Client: My target is a response regulator receiver domain-containing protein from the Terrabacteria group: MADVRVLVVDDQEPFRRAIAAVVAETDGFVVVASSPSGEESLLSVARLRPDLVLMDVNLPGIDGIEATRRITLAADPPVVVLLSTYDQDEFDLSGCGAAAYLAKAAFGPDRLAAEWAAATSPPIHPEAPACRTRPPPAPTEARRRRPEC

The starting minibinder is: SRRRIRRLLRMMRRFVPPGLARDVERELRAFRRGRISAEEYIRRVEALVEERRGVEISRAAAAFNLLLFYLLLQLAADQ

Structure prediction before any mutation:
């Protein structure tokens, strides 16, 4: 069984350690790297090709929402889950491509596994996944799916 | 922000053993009063969790507890 390869992105080292520990205590998940910034996360995604990125929203430089937008516009993107101290309704998440947004206070092993399962499950209508982790559809034949947001 | 700290304190009291929660609240107060640094708070709460890991709390619970304790610090520092 291949573990889910996770990149952790948070500018504060104690949070990086705690989030990585939650991942390490979650069966089927492994941390492949951690990055202290959105800019470094872009390089790490390109180099390591993680399956899942846990992206802190509040980063210096490019923030987690902008980093997510760039990551999810690329071909074959990872699943991105945004983490924040703050509730979702204090940030504009429209258009960024994240599969989910979680308060850090809600982030534990069960919630991590559940969000991964939700992001990778077929939608109710298997032919047209709306909130998906899939790359853009092939250009010619089977492109009935919506593009990623 | 004061509302978020209260929400986190409720989460802590619900899911964290009462003795650990009490000790962490004491350390948070010390930080807020300027008696210890953020770095010293972190060292103290990590020690509190470590002494309970494998006895009172599982490793998974310890990881989640530390996340909550760091969030409390971040919100208190943002005041």
């Amino acid at each position: 069984m291949a573990d889910v390869r996770v990149l952790v992105v948070d500018d504060q080292e104690p949070f990086r350690r705690a989030i990585a520990a939650v991942v390490a205590e979650t069966d089927g998940f492994v941390v492949v790297a951690s990055s202290p910034s959105g800019e470094e996360s872009l390089l790490s995604v390109a180099r390591l090709r993680p399956d899942l990125v846990l992206m802190d929203v509040n980063l210096p430089g490019i923030d987690g929402i902008e980093a997510t937008r760039r990551i999810t516009l690329a071909a074959d993107p990872p699943v991105v889950v945004l983490l924040s101290t703050y509730d979702q309704d204090e940030f504009d998440l429209s258009g960024c491509g994240a599969a989910a947004y979680l308060a850090k206070a809600a982030f534990g092993p069960d919630r991590l596994a559940a969000e991964w399962a939700a992001a990778t499950s077929p939608p109710i209508h298997p032919e047209a996944p709306a909130c998906r982790t899939r790359p853009p559809p092939a250009p010619t034949e089977a492109r009935r799916r919506r593009p990623e947001c | 922000s004061r509302r978020r700290i209260r929400r986190l304190l409720r989460m802590m009291r619900r899911f964290v053993p009462p003795g650990l929660a009490r000790d962490v609240e004491r350390e948070l107060r010390a930080f807020r009063r300027g008696r210890i640094s953020a770095e010293e708070y972190i060292r103290r709460v990590e020690a509190l969790v470590e002494e309970r890991r494998g006895v009172e709390i599982s490793r998974a619970a310890a990881a989640f507890n530390l996340l909550l304790f760091y969030l409390l610090l971040q919100l208190a520092a943002d005041q």

How does it sit?

Consultant: Mainly on its fourth helix, where A63, F64, L67, Y70 and L71 cover a patch including target F15, A18, V22, A105 and F107. From helix 3, I42 meets target P14 and E46 pairs with target R17. From helix 1, R4 and R7 form salt bridges with target D87. All structures and outcomes here are computed predictions, not measurements.

Client: What does Q74W do? In helix 4, Q74 touches target F15 and hydrogen-bonds to target T85.

Consultant: Predicted binding is much weaker, and the mutant has no reliable pose. Tryptophan probably sacrifices the hydrogen bond and is too bulky here.

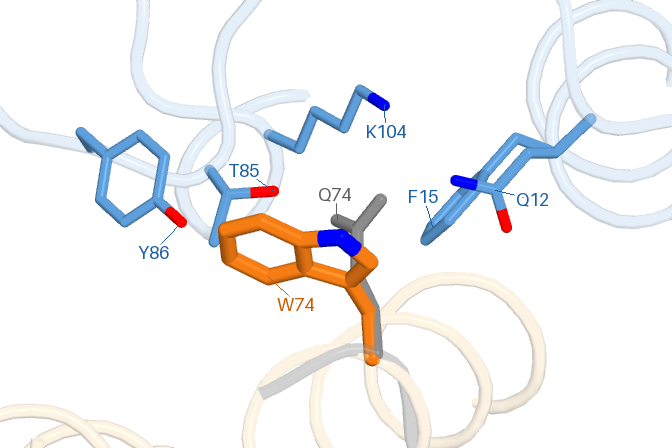
Q74W overlaid on the earlier pose near target F15 and T85, with the old side chain gray, the new one orange and target residues blue. Throughout, dashed lines are the polar contacts of just the one model drawn; some don't hold up in repeat predictions, and the text doesn't count them.

Client: And F64E? That binder phenylalanine lies against target A105 and F107.

Consultant: This mutant is a far better predicted binder and becomes the working design. E64 rests against target G108 and P109. It gains no salt bridge, so the contacts don't readily explain the improvement.

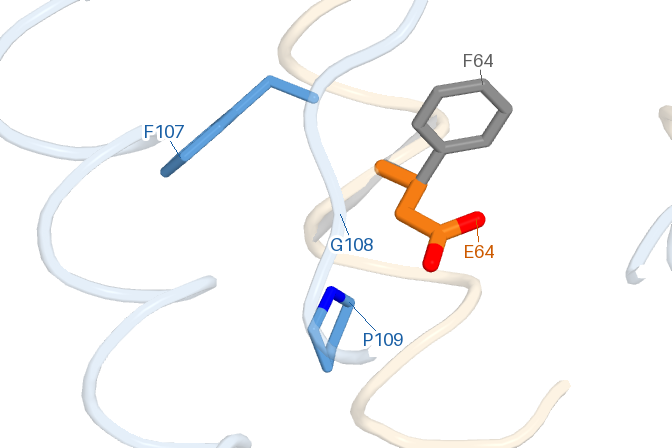
F64E beside target F107, G108 and P109, with the old binder overlaid on the new pose.

Client: Binder L67 nestles among target F15, A18, K104 and F107. What about L67D?

Consultant: The swap is predicted to be very damaging. No convincing pose emerges, probably because burying a charge in this largely nonpolar pocket is costly.

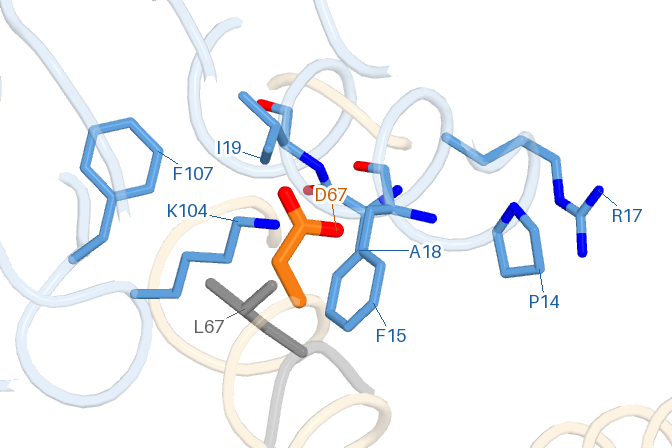
L67D overlaid on the earlier pose, among target F15, A18, K104 and F107.

Client: A turn away, binder A63 touches target A21 and V22. How does A63L fare?

Consultant: The modelled interaction gets much weaker. Leucine keeps those neighbors and reaches target E25, while binder A60 picks up target P109 and binder L67 loses target K104. The extra bulk may shift the helix out of its close fit.

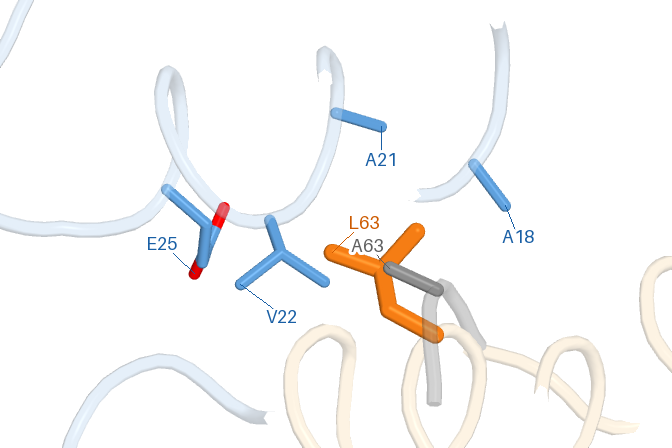
A63L facing target A21, V22 and E25.

Client: What about L71F? Binder L71 contacts target F15, T85, K104 and A105.

Consultant: That makes a far poorer predicted binder. The ring retains only target T85 and A105, suggesting that it cannot settle where leucine does.

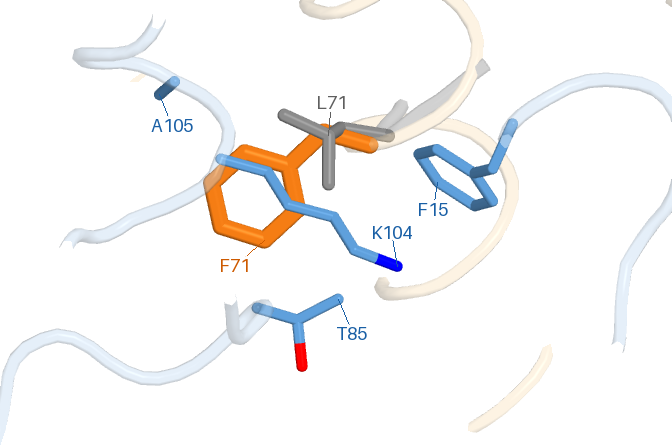
L71F with target F15, T85, K104 and A105.

Client: Suppose binder L67, in its pocket by target F15 and F107, takes the swap L67Q?

Consultant: By the model, the mutant is much less likely to bind, and its placement is uncertain. Glutamine is neutral, so the pocket seems to disfavor polarity even without a charge.

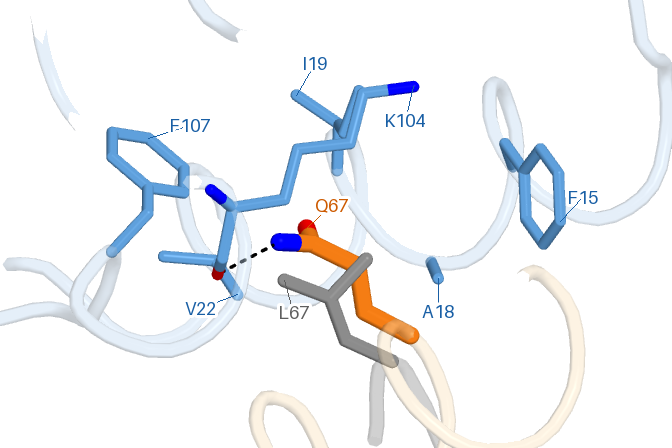
L67Q among target F15, A18, K104 and F107.

Client: In helix 1, L8 only grazes target A105. What happens with L8K?

Consultant: Predicted binding is weaker, although lysine contacts target A105 and forms a salt bridge with target E141. That pairing may not repay the loss of leucine's nonpolar packing.

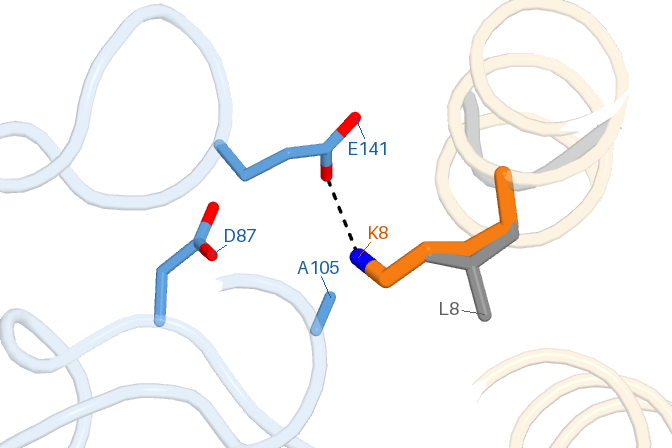
L8K near target D87, A105 and E141.

Client: And L67M, replacing the leucine that meets target F15, A18, K104 and F107?

Consultant: The modelled interaction gets stronger, so L67M joins F64E in the working design. Methionine keeps the first three neighbors and trades target F107 for I19, while binder A60 gains target E25. A flexible, nonpolar chain plausibly follows the pocket's shape better.

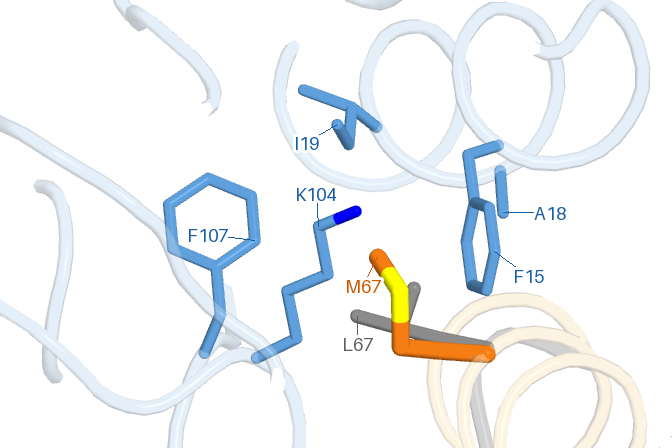
L67M among target F15, A18, I19, K104 and F107.

Client: Early in helix 4, R59 leans on target E25. What does R59V do?

Consultant: It is predicted to be highly damaging, though valine still touches target E25. Losing a positive charge beside that acid could matter, as could valine's poor fit in helices.

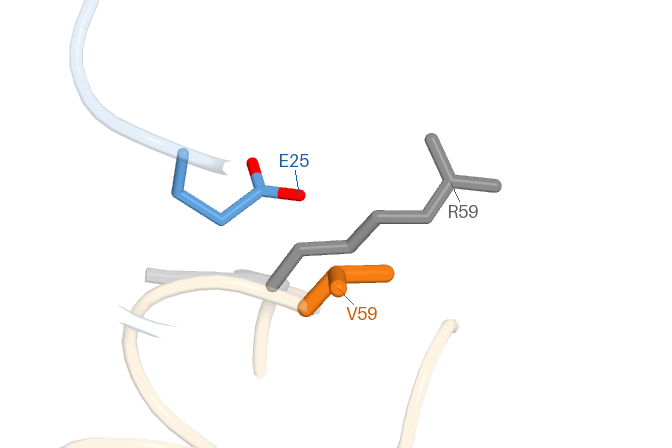
R59V beside target E25.

Client: How about L71D, where the binder's leucine meets target F15, T85, K104 and A105?

Consultant: Binding becomes far less likely, by the model, with no dependable pose. Aspartate would probably have to shed water without adequate compensation.

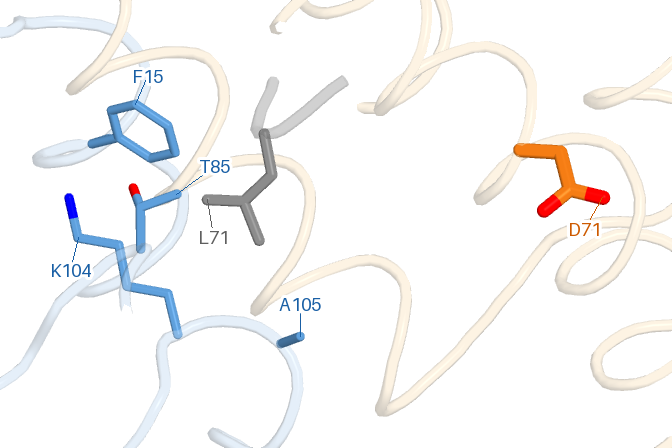
L71D overlaid on the earlier pose, near target F15, T85, K104 and A105.

Client: Binder E46 makes the salt bridge to target R17. What follows from E46K?

Consultant: Predicted binding weakens sharply, and the mutant finds no clear seat. The swap likely turns an attraction into repulsion between positive charges.

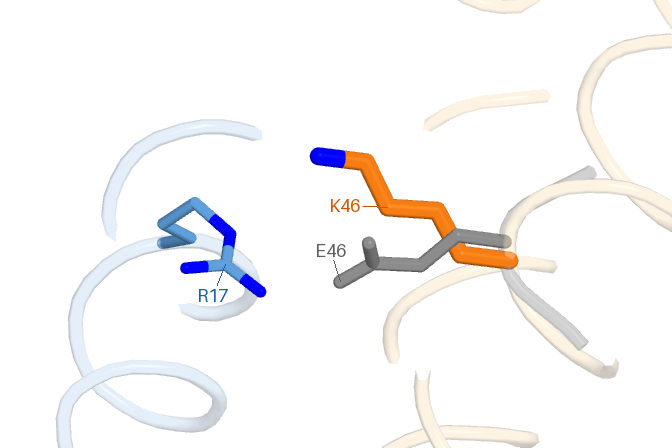
E46K overlaid on the earlier pose, opposite target R17.

Client: And L71S, replacing that leucine against target F15, T85, K104 and A105?

Consultant: This swap is predicted to be advantageous and enters the working design. Serine touches target A105 and hydrogen-bonds to its backbone. Binder L8, M11 and M67 gain contacts with target A105, A106 and F107, respectively, while binder Q74 loses target F15 and binder L75 loses target T85. A small side chain may let helix 1 settle closer.

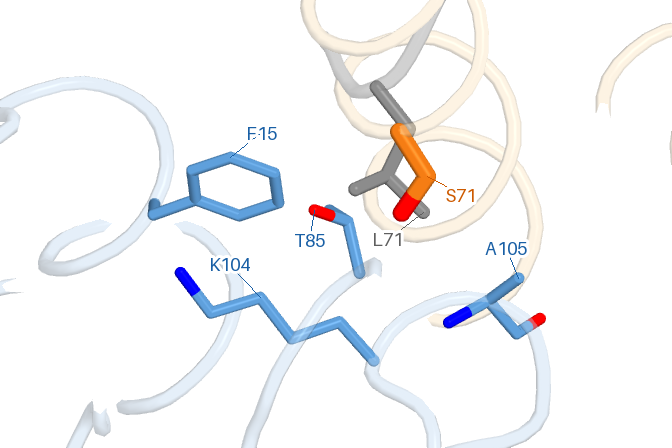
L71S with target F15, T85, K104 and A105.

Client: With binder S71 now bonded to the backbone of target A105, what does S71N do?

Consultant: The mutant is a much poorer predicted binder. Asparagine keeps that bond and touches target T85, but binder M11 loses target A106. The hydrogen bond alone seems insufficient, and size probably matters.

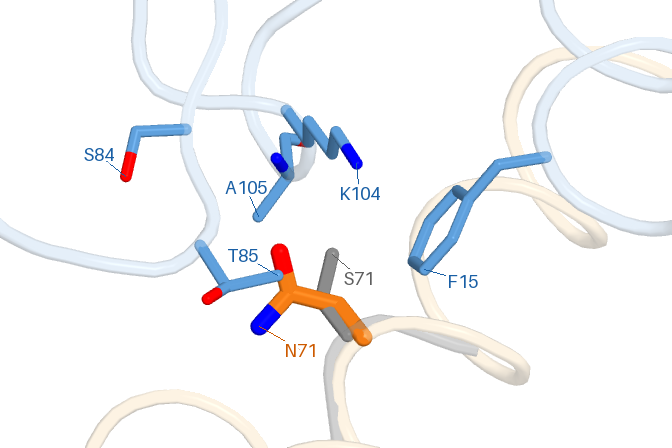
S71N near target T85, K104 and A105.

Client: What about S71Q, at the same serine beside target A105?

Consultant: The modelled interaction is far weaker. Glutamine hydrogen-bonds to the backbones of target T85 and A105 and touches target K104. However, binder R4 loses its salt bridge to target E90, and binder L8 and M11 lose target A105 and A106. The longer chain may prop helix 1 away.

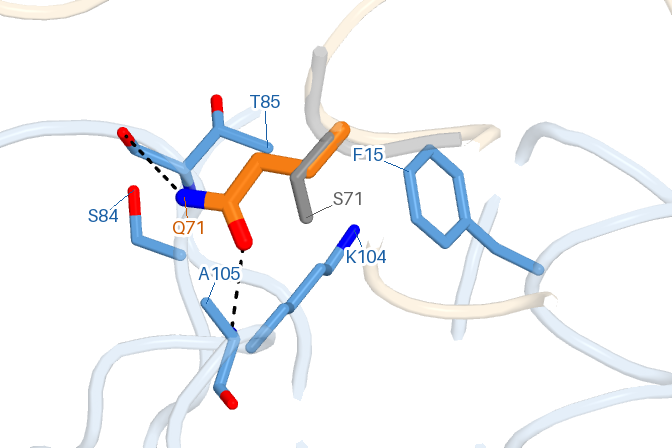
S71Q near target T85, K104 and A105.

Client: In helix 3, I42 rests on target P14. How does I42K fare?

Consultant: Predicted binding is much weaker, with no trustworthy pose. Proline's nonpolar ring presumably suits isoleucine better than a charged partner.

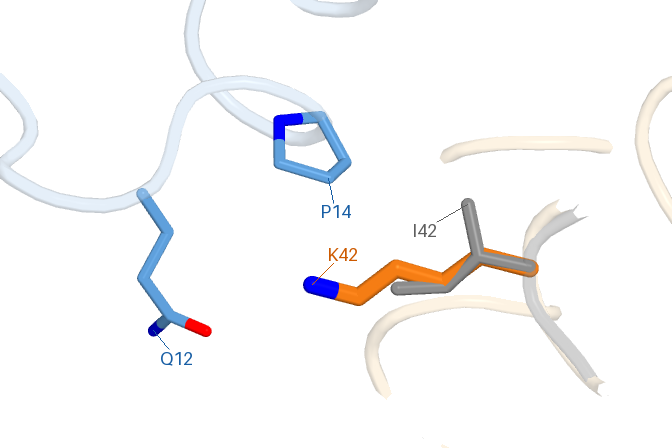
I42K overlaid on the earlier pose, by target Q12 and P14.

Client: The binder's own F15, in helix 1, has no consistent target contact. What about F15R?

Consultant: It is predicted to be tolerated, with essentially no change, so the working design keeps phenylalanine. Arginine hydrogen-bonds to the backbone of target A105 while binder M11 loses target A106, and the two effects may cancel.

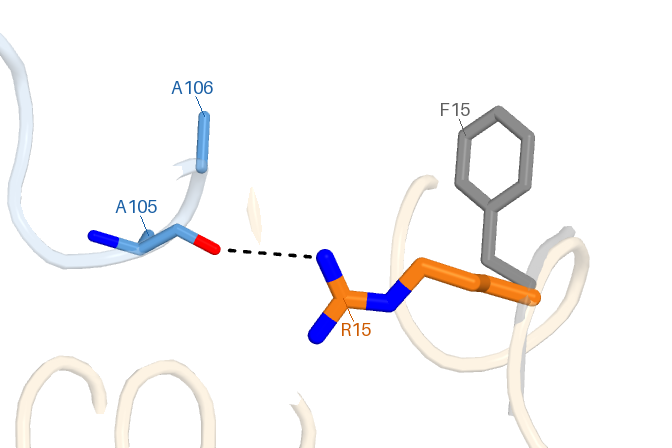
Binder F15R near target A105 and A106.

Client: Which design comes out best overall?

Consultant: The one carrying F64E, L67M and L71S, a far better predicted binder than the start, with a confidently modelled interface: SRRRIRRLLRMMRRFVPPGLARDVERELRAFRRGRISAEEYIRRVEALVEERRGVEISRAAAAENLMLFYSLLQLAADQ

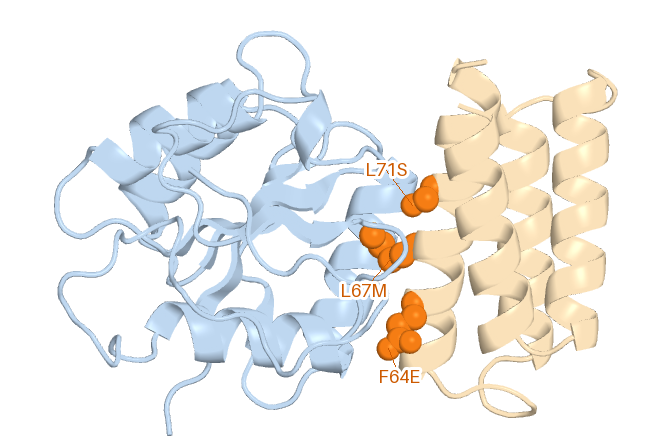
The final complex, with the target pale blue, the binder pale orange and side chains that differ from the start as orange spheres.

Client: So what does this target want from a binder?

Consultant: The predictions favor a closely fitted helix 4. Binder position 67 wants a nonpolar chain against target F15, A18 and I19, with methionine the best of those tried. They also favor small alanine at 63, glutamate over phenylalanine at 64, serine at 71 bonding to the backbone of target A105, and glutamine at 74 bonding to target T85.

Around that core, they favor keeping binder I42 on target P14, binder E46 opposite target R17, binder R59 beside target E25 and binder L8 by target A105. Binder R4, R7, Y70 and D78 also make contacts, but no swap tests them.

They argue against polar residues at binder position 67, lysine at 8, 42 or 46, valine at 59, and extra bulk at 63, 71 or 74, even when the larger side chain adds contacts.